# Reading a nanobody interface on a P-II protein

Our starting design is a 119-residue nanobody that lies across two helices and their neighboring loops on a P-II family nitrogen regulator from Aeriscardovia sp. Every structure here is computed, and every verdict on binding comes from a prediction rather than a measurement.

Target: MMMVEAIVRVEKLEEVKKCMAGLGINGFTISSCFGYGEEEGPREEYRGRRYDSDLIERMKVEVVCGSVEEATAISSSLSDALSTGRPGDGMVFSFPLSSYSKIRK

Starting nanobody: QVQLVESGGGLVQAGGSLRLSCTASGRTSSLGVIAWFRQAPGKEREFLATVNLRGDATYYMDSVKGRFTISRDKGKNTVYLQMDSLKPEDTAVYYCTAFDRRVDGESYWGQGTQVTVSS

Predicted complex (target, then binder):
């Protein structure tokens, strides 16, 4: 079992939904989170306005899947669909789960 | 168990077309997605496209969008990859993969079919 976790722009929700539909993924979790100092780009922009006081709101997407191959398809699709080429596009992680179970009795 | 068999590979000149087939057999009722991957020599496997077998939803990576098209024969457990406007960069072994969404989340692989695009 694999986890795919993406930290992305909050306004990209519809793009995420499109990816998941094409991948046949019926269930994924979305949560709000805040990032600090995660952007790439000119240092002047990072030093001027963003480091003074602000956390940047992000959307975290989590998907459990059964194989490395499926995790690759999910990660590749999200990276492709959500990329703008600018700082703040976010990150996608994948990692194995040591255990997984549904709570439903 | 599920078996996947790819076919339709071959040698083609740049700008040409090929149609690949992926036929699934065995316990196919729990399959949710068919995906296409490829692997060029010395490179990692690359995800290309999917079709969701429970609906009409498809997804294509930008590298193949507009050139490759997935279609499906609903009655025959067969998925096709139509590849048009082929480039030398498309030379690879092409694999179909099926994701089983039931209990264990198993994935199944075919043995691959070679596509070679000459300039």

Numbering runs sequentially along each chain, without an antibody scheme. CDR2 holds the backbone of target A21 and G22 and reaches across to D80. CDR3 meets the target's acidic pair, E69 and E70, while framework residues F37, F47 and M61 lie along the helix that follows. Each variant is built on the working design, the best so far, and compared with it.

## 1. N52H and R101S

In CDR2, N52 hydrogen-bonds to the backbone of target A21 and rests on G24. In CDR3, R101 bonds to the backbone of target L23 and G24 and forms a salt bridge with E70. With both replaced, predicted affinity falls sharply, and no reliable pose emerges. Serine is probably too short to do arginine's job, but histidine may share the blame.

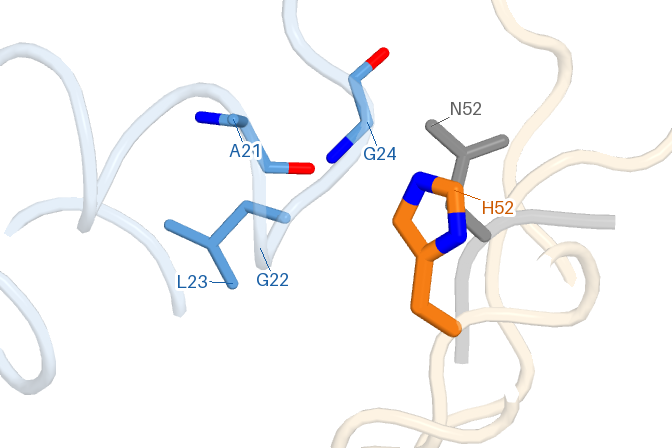
N52H beside target A21, G22, L23 and G24, with the old side chain gray, the new one orange and target residues blue. Throughout, dashed lines are the polar contacts of just the one model drawn; the discussion ignores those that don't recur across predictions.

## 2. G32N and G105Y

G32 in CDR1 has no lasting contact, and G105 in CDR3 only grazes target G66. Predicted affinity increases, making this the working design. Y105 packs against target M1, C65 and G66, while N32 brushes G24. R101 trades its backbone bond to target L23 for one to V64. The ring, covering surface that glycine left bare, is the likelier contributor.

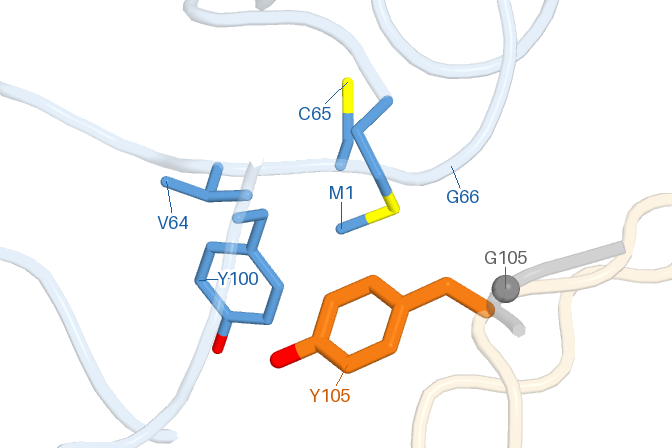
G105Y with target M1, V64, C65, G66 and Y100.

## 3. Y59F and R101N

Y59 in CDR2 lies on target C19, S77 and A81, hydrogen-bonding to D80 and nearby backbone. R101 holds target I25, V64 and E70. Computed binding is essentially unchanged, so we keep the working design. F59 retains the packing without the hydrogen bonds. N101 bonds to target E70 and the G24 backbone, which N32 now also bonds. These polar contacts may compensate for the lost salt bridge.

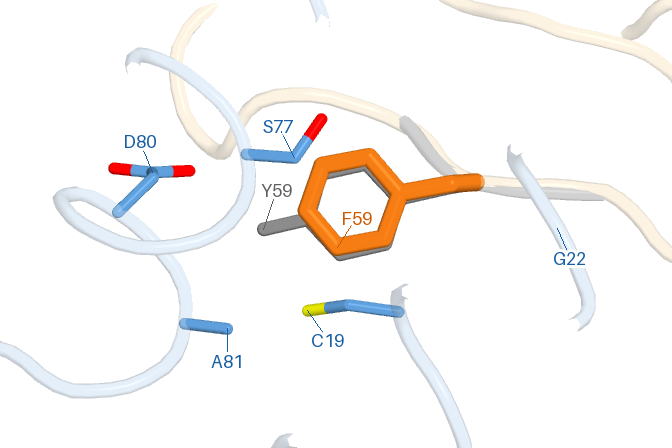
Y59F with target C19, G22, S77, D80 and A81.

## 4. V33L and Y105G

V33 in CDR1 sits against target L23, and Y105 covers target M1, C65 and G66. The calculation strongly disfavors this pair and cannot place the nanobody with confidence. The starting design docked with glycine at 105, so we might suspect that leucine adds crowding to the loss of the ring.

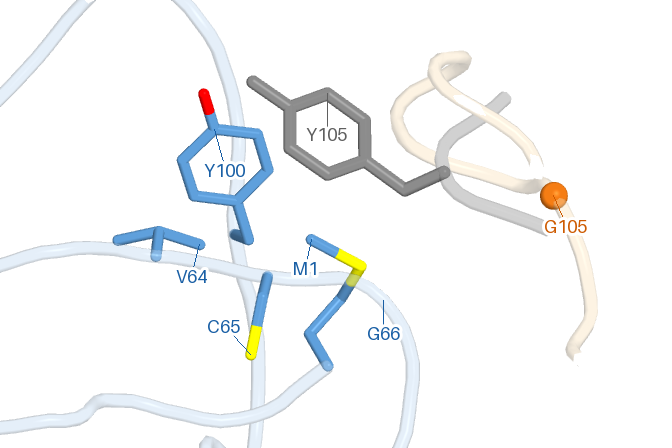
Y105G with target M1, V64, C65, G66 and Y100.

## 5. T50Y and Y105Q

T50 in CDR2 hydrogen-bonds to the backbone of target G22, while Y105 covers the patch around target C65. Computed binding goes down. Y50 packs on target G22 and L23 without that bond, and Q105 merely skims G66. Nearby, N52, A57 and Y59 each lose a packing contact. A few contacts appear elsewhere, but apparently too little is recovered.

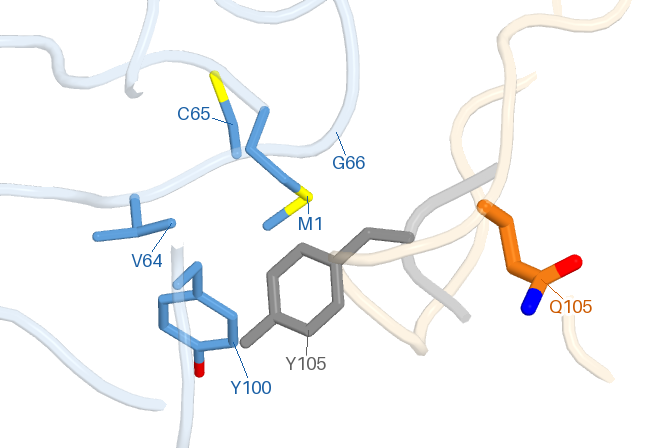
Y105Q with target M1, V64, C65, G66 and Y100.

## 6. N52R and F99Y

N52 holds the backbone of target A21, and F99 in CDR3 rests against target E69 and E70. The result is a large predicted loss, with no trustworthy pose. Arginine may be too long for a close backbone contact, or tyrosine's hydroxyl may lack room.

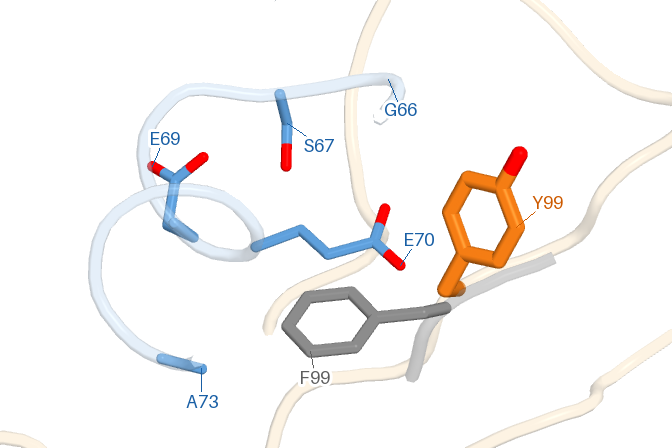
F99Y laid onto the earlier design's pose, with target G66, S67, E69, E70 and A73.

## 7. I34V, Y59G and S107T

I34 in CDR1 makes no steady contact, Y59 spans target C19, S77, D80 and A81, and S107 in CDR3 hydrogen-bonds to target S67. Predicted affinity rises, and all three replacements join the working design. T107 keeps the bond, V34 stays out of contact, and G59 only grazes target G22. The contacts do not explain this gain.

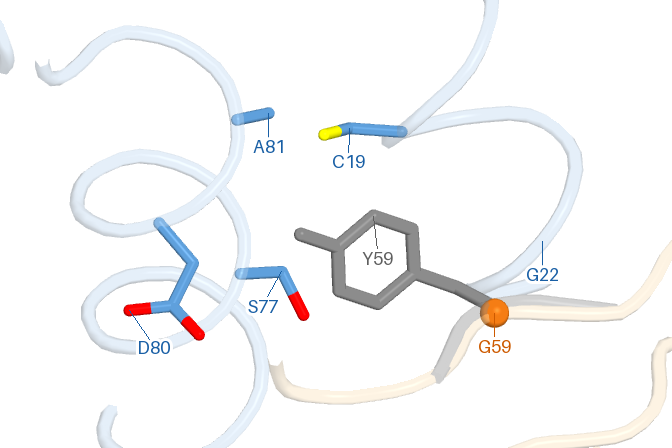
Y59G with target C19, G22, S77, D80 and A81.

## 8. V33A

V33 packs against target L23. Alanine is favored by the calculation and is carried forward. A33 still touches that leucine, while N32 gains packing and a backbone bond at target G24, and T50 gains packing on G22. This replacement stands alone, so it earns the credit. The smaller side chain probably lets its neighbors settle closer, which also fits our suspicion about leucine.

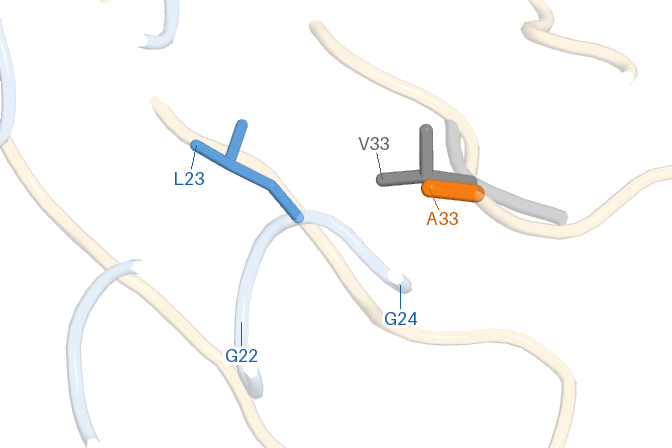
V33A with target G22, L23 and G24.

## 9. F99H, Y105L and T107R

All three sit in CDR3: F99 on target E69 and E70, Y105 on the C65 patch, and T107 bonded to target S67. Predicted affinity decreases steeply, leaving no dependable pose. Three contact points change at once, so we cannot single one out.

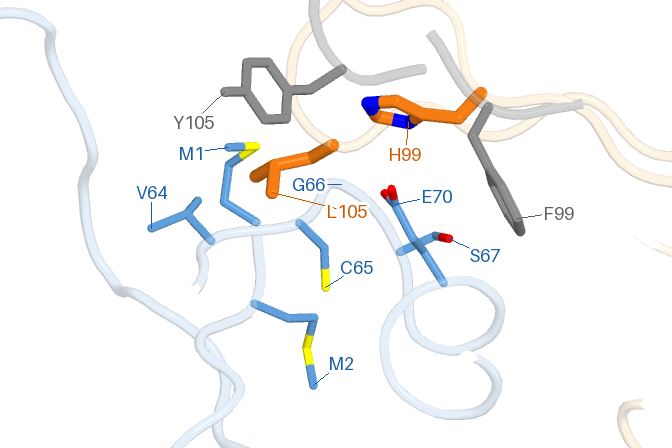
Y105L and F99H laid onto the earlier design's pose, with target M1, M2, V64, C65, G66, S67 and E70.

## 10. N52D and F99L

N52 now bonds to the backbone of both target A21 and G22, and F99 lies on the target's glutamate pair. Computed binding goes down a long way, and the placement is uncertain. Aspartate keeps asparagine's shape but loses its side-chain hydrogen-bond donor, while leucine lacks a flat aromatic face. Either could matter.

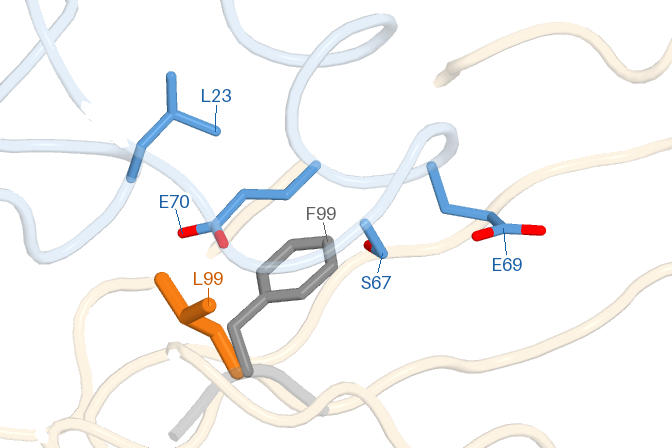
F99L laid onto the earlier design's pose, with target L23, S67, E69 and E70.

## 11. T50E and V51P

T50 bonds to the backbone of target G22 and packs on G22 and L23, while its neighbor V51 hardly reaches G22. This variant is heavily disfavored by the calculation, with no convincing pose. Glutamate may bury a charge, and proline may distort the strand that positions N52.

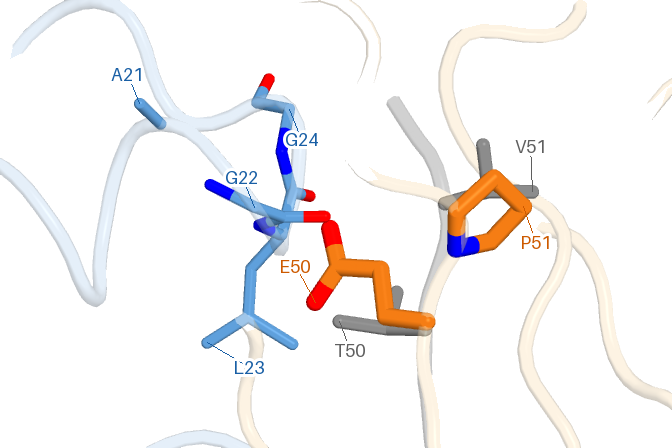
T50E and V51P laid onto the earlier design's pose, with target A21, G22, L23 and G24.

## 12. F99K and R101H

Both F99 and R101 contact target E70, the first by packing and the second through a salt bridge. Predicted affinity falls far, and no pose is assigned with confidence. Lysine might seem suited to this acidic patch, but its charge evidently cannot make up for changing both side chains.

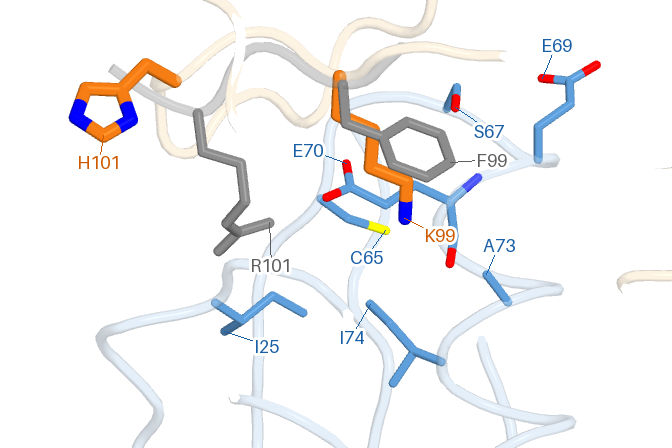
R101H and F99K laid onto the earlier design's pose, with target I25, C65, S67, E69, E70, A73 and I74.

## 13. N52S and Y105G

N52 grips target A21, G22 and G24, and Y105 covers target M1, C65 and G66. We see a predicted loss. S52 keeps only the backbone-to-backbone bond with target G22, G105 makes no steady contact, and N32 loses its bond to target G24. Thinner contact at both sites is the likely cause.

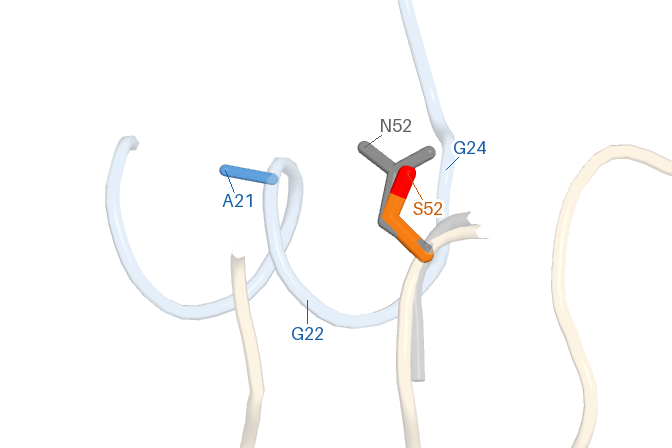
N52S with target A21, G22 and G24.

## 14. R101Y

R101 packs on target I25, bonds to the V64 backbone and pairs with E70. This single replacement brings a large predicted loss and no credible pose. Asparagine was tolerated here alongside Y59F, so charge alone is unlikely to be the explanation. A rigid ring probably cannot fit while making the hydrogen bonds that arginine and asparagine manage.

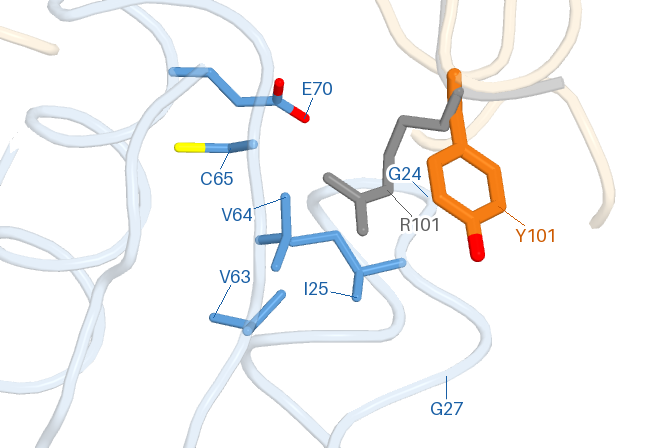
R101Y laid onto the earlier design's pose, with target G24, I25, G27, V63, V64, C65 and E70.

## 15. A33G and Y105L

A33 touches target L23, and Y105 lies across target M1, C65 and G66. Computed binding goes down sharply. The pose shifts, G33 loses hold of target L23, and L105 retains only M1 and C65. T50 slips from target G22 toward A73. Alanine's methyl group may help seat the nanobody, although leucine could also drive the shift.

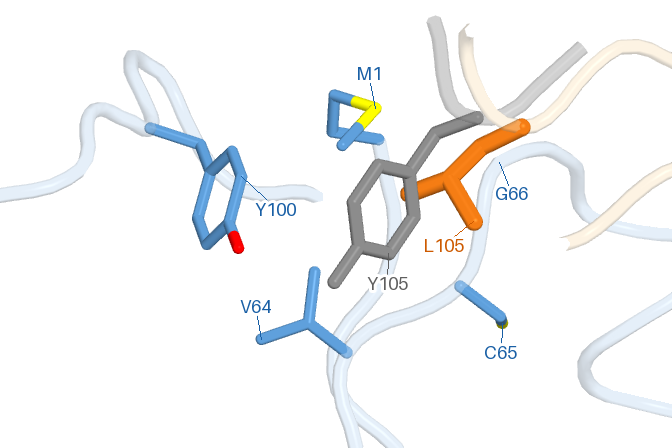
Y105L with target M1, V64, C65, G66 and Y100.

## 16. N32S, T50I and R101L

N32, T50 and R101 hydrogen-bond to the backbone of target G24, G22 and V64, respectively. Predicted affinity decreases greatly, and the docking is unreliable. Isoleucine and leucine side chains cannot hydrogen-bond, and serine has less reach, so the polar network plausibly comes apart.

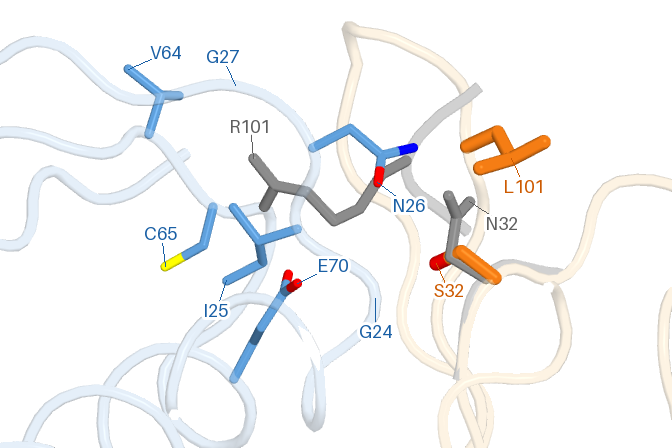
R101L and N32S laid onto the earlier design's pose, with target G24, I25, N26, G27, V64, C65 and E70.

## 17. G55T and G59Y

In CDR2, G55 has no steady contact and G59 just brushes target G22. The pair yields a predicted gain and is kept. The restored Y59 packs on target C19, S77 and A81 and bonds to D80 and the A81 backbone, while T55 stays out of contact. Tyrosine looks responsible, yet removing it also accompanied a gain in variant 7, so its contribution remains uncertain.

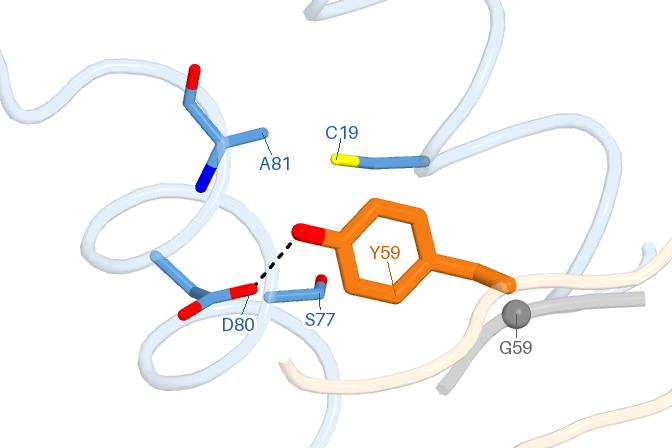
G59Y with target C19, S77, D80 and A81.

## What this target wants

Variant 17 is the best overall, with a confidently modelled interface and predicted affinity far above the start. It carries G32N, V33A, I34V, G55T, G105Y and S107T.

Final nanobody: QVQLVESGGGLVQAGGSLRLSCTASGRTSSLNAVAWFRQAPGKEREFLATVNLRTDATYYMDSVKGRFTISRDKGKNTVYLQMDSLKPEDTAVYYCTAFDRRVDYETYWGQGTQVTVSS

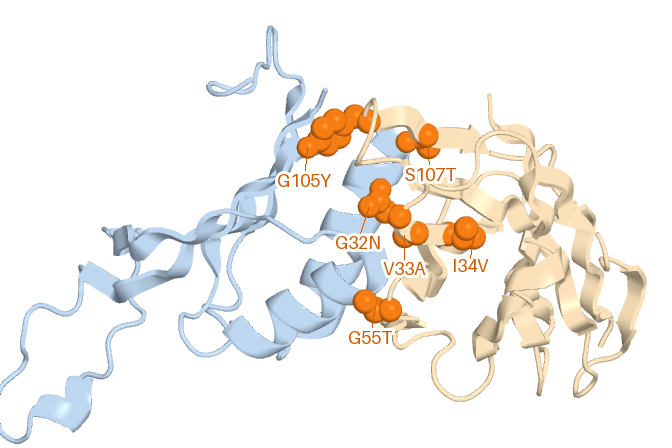
The final complex, with the target pale blue, the nanobody pale orange and side chains that differ from the start as orange spheres.

Along target A21 to G24, the predictions favor compact polar partners for the backbone, namely N32, T50 and N52, with a small A33 against target L23. In CDR3 they favor F99 on the target's glutamates, a hydrogen-bonding arginine or perhaps asparagine at 101, Y105 over target M1, C65 and G66, and a small hydroxyl side chain at 107 for target S67. Framework F37, F47 and M61, never varied, line the target helix, and Y59 adds packing there, though it appears dispensable.

The predictions argue against tyrosine at 101 and, less firmly because those replacements came in combinations, against leucine or glycine at 33, bulk or charge at 50, and giving up N52, F99 or Y105.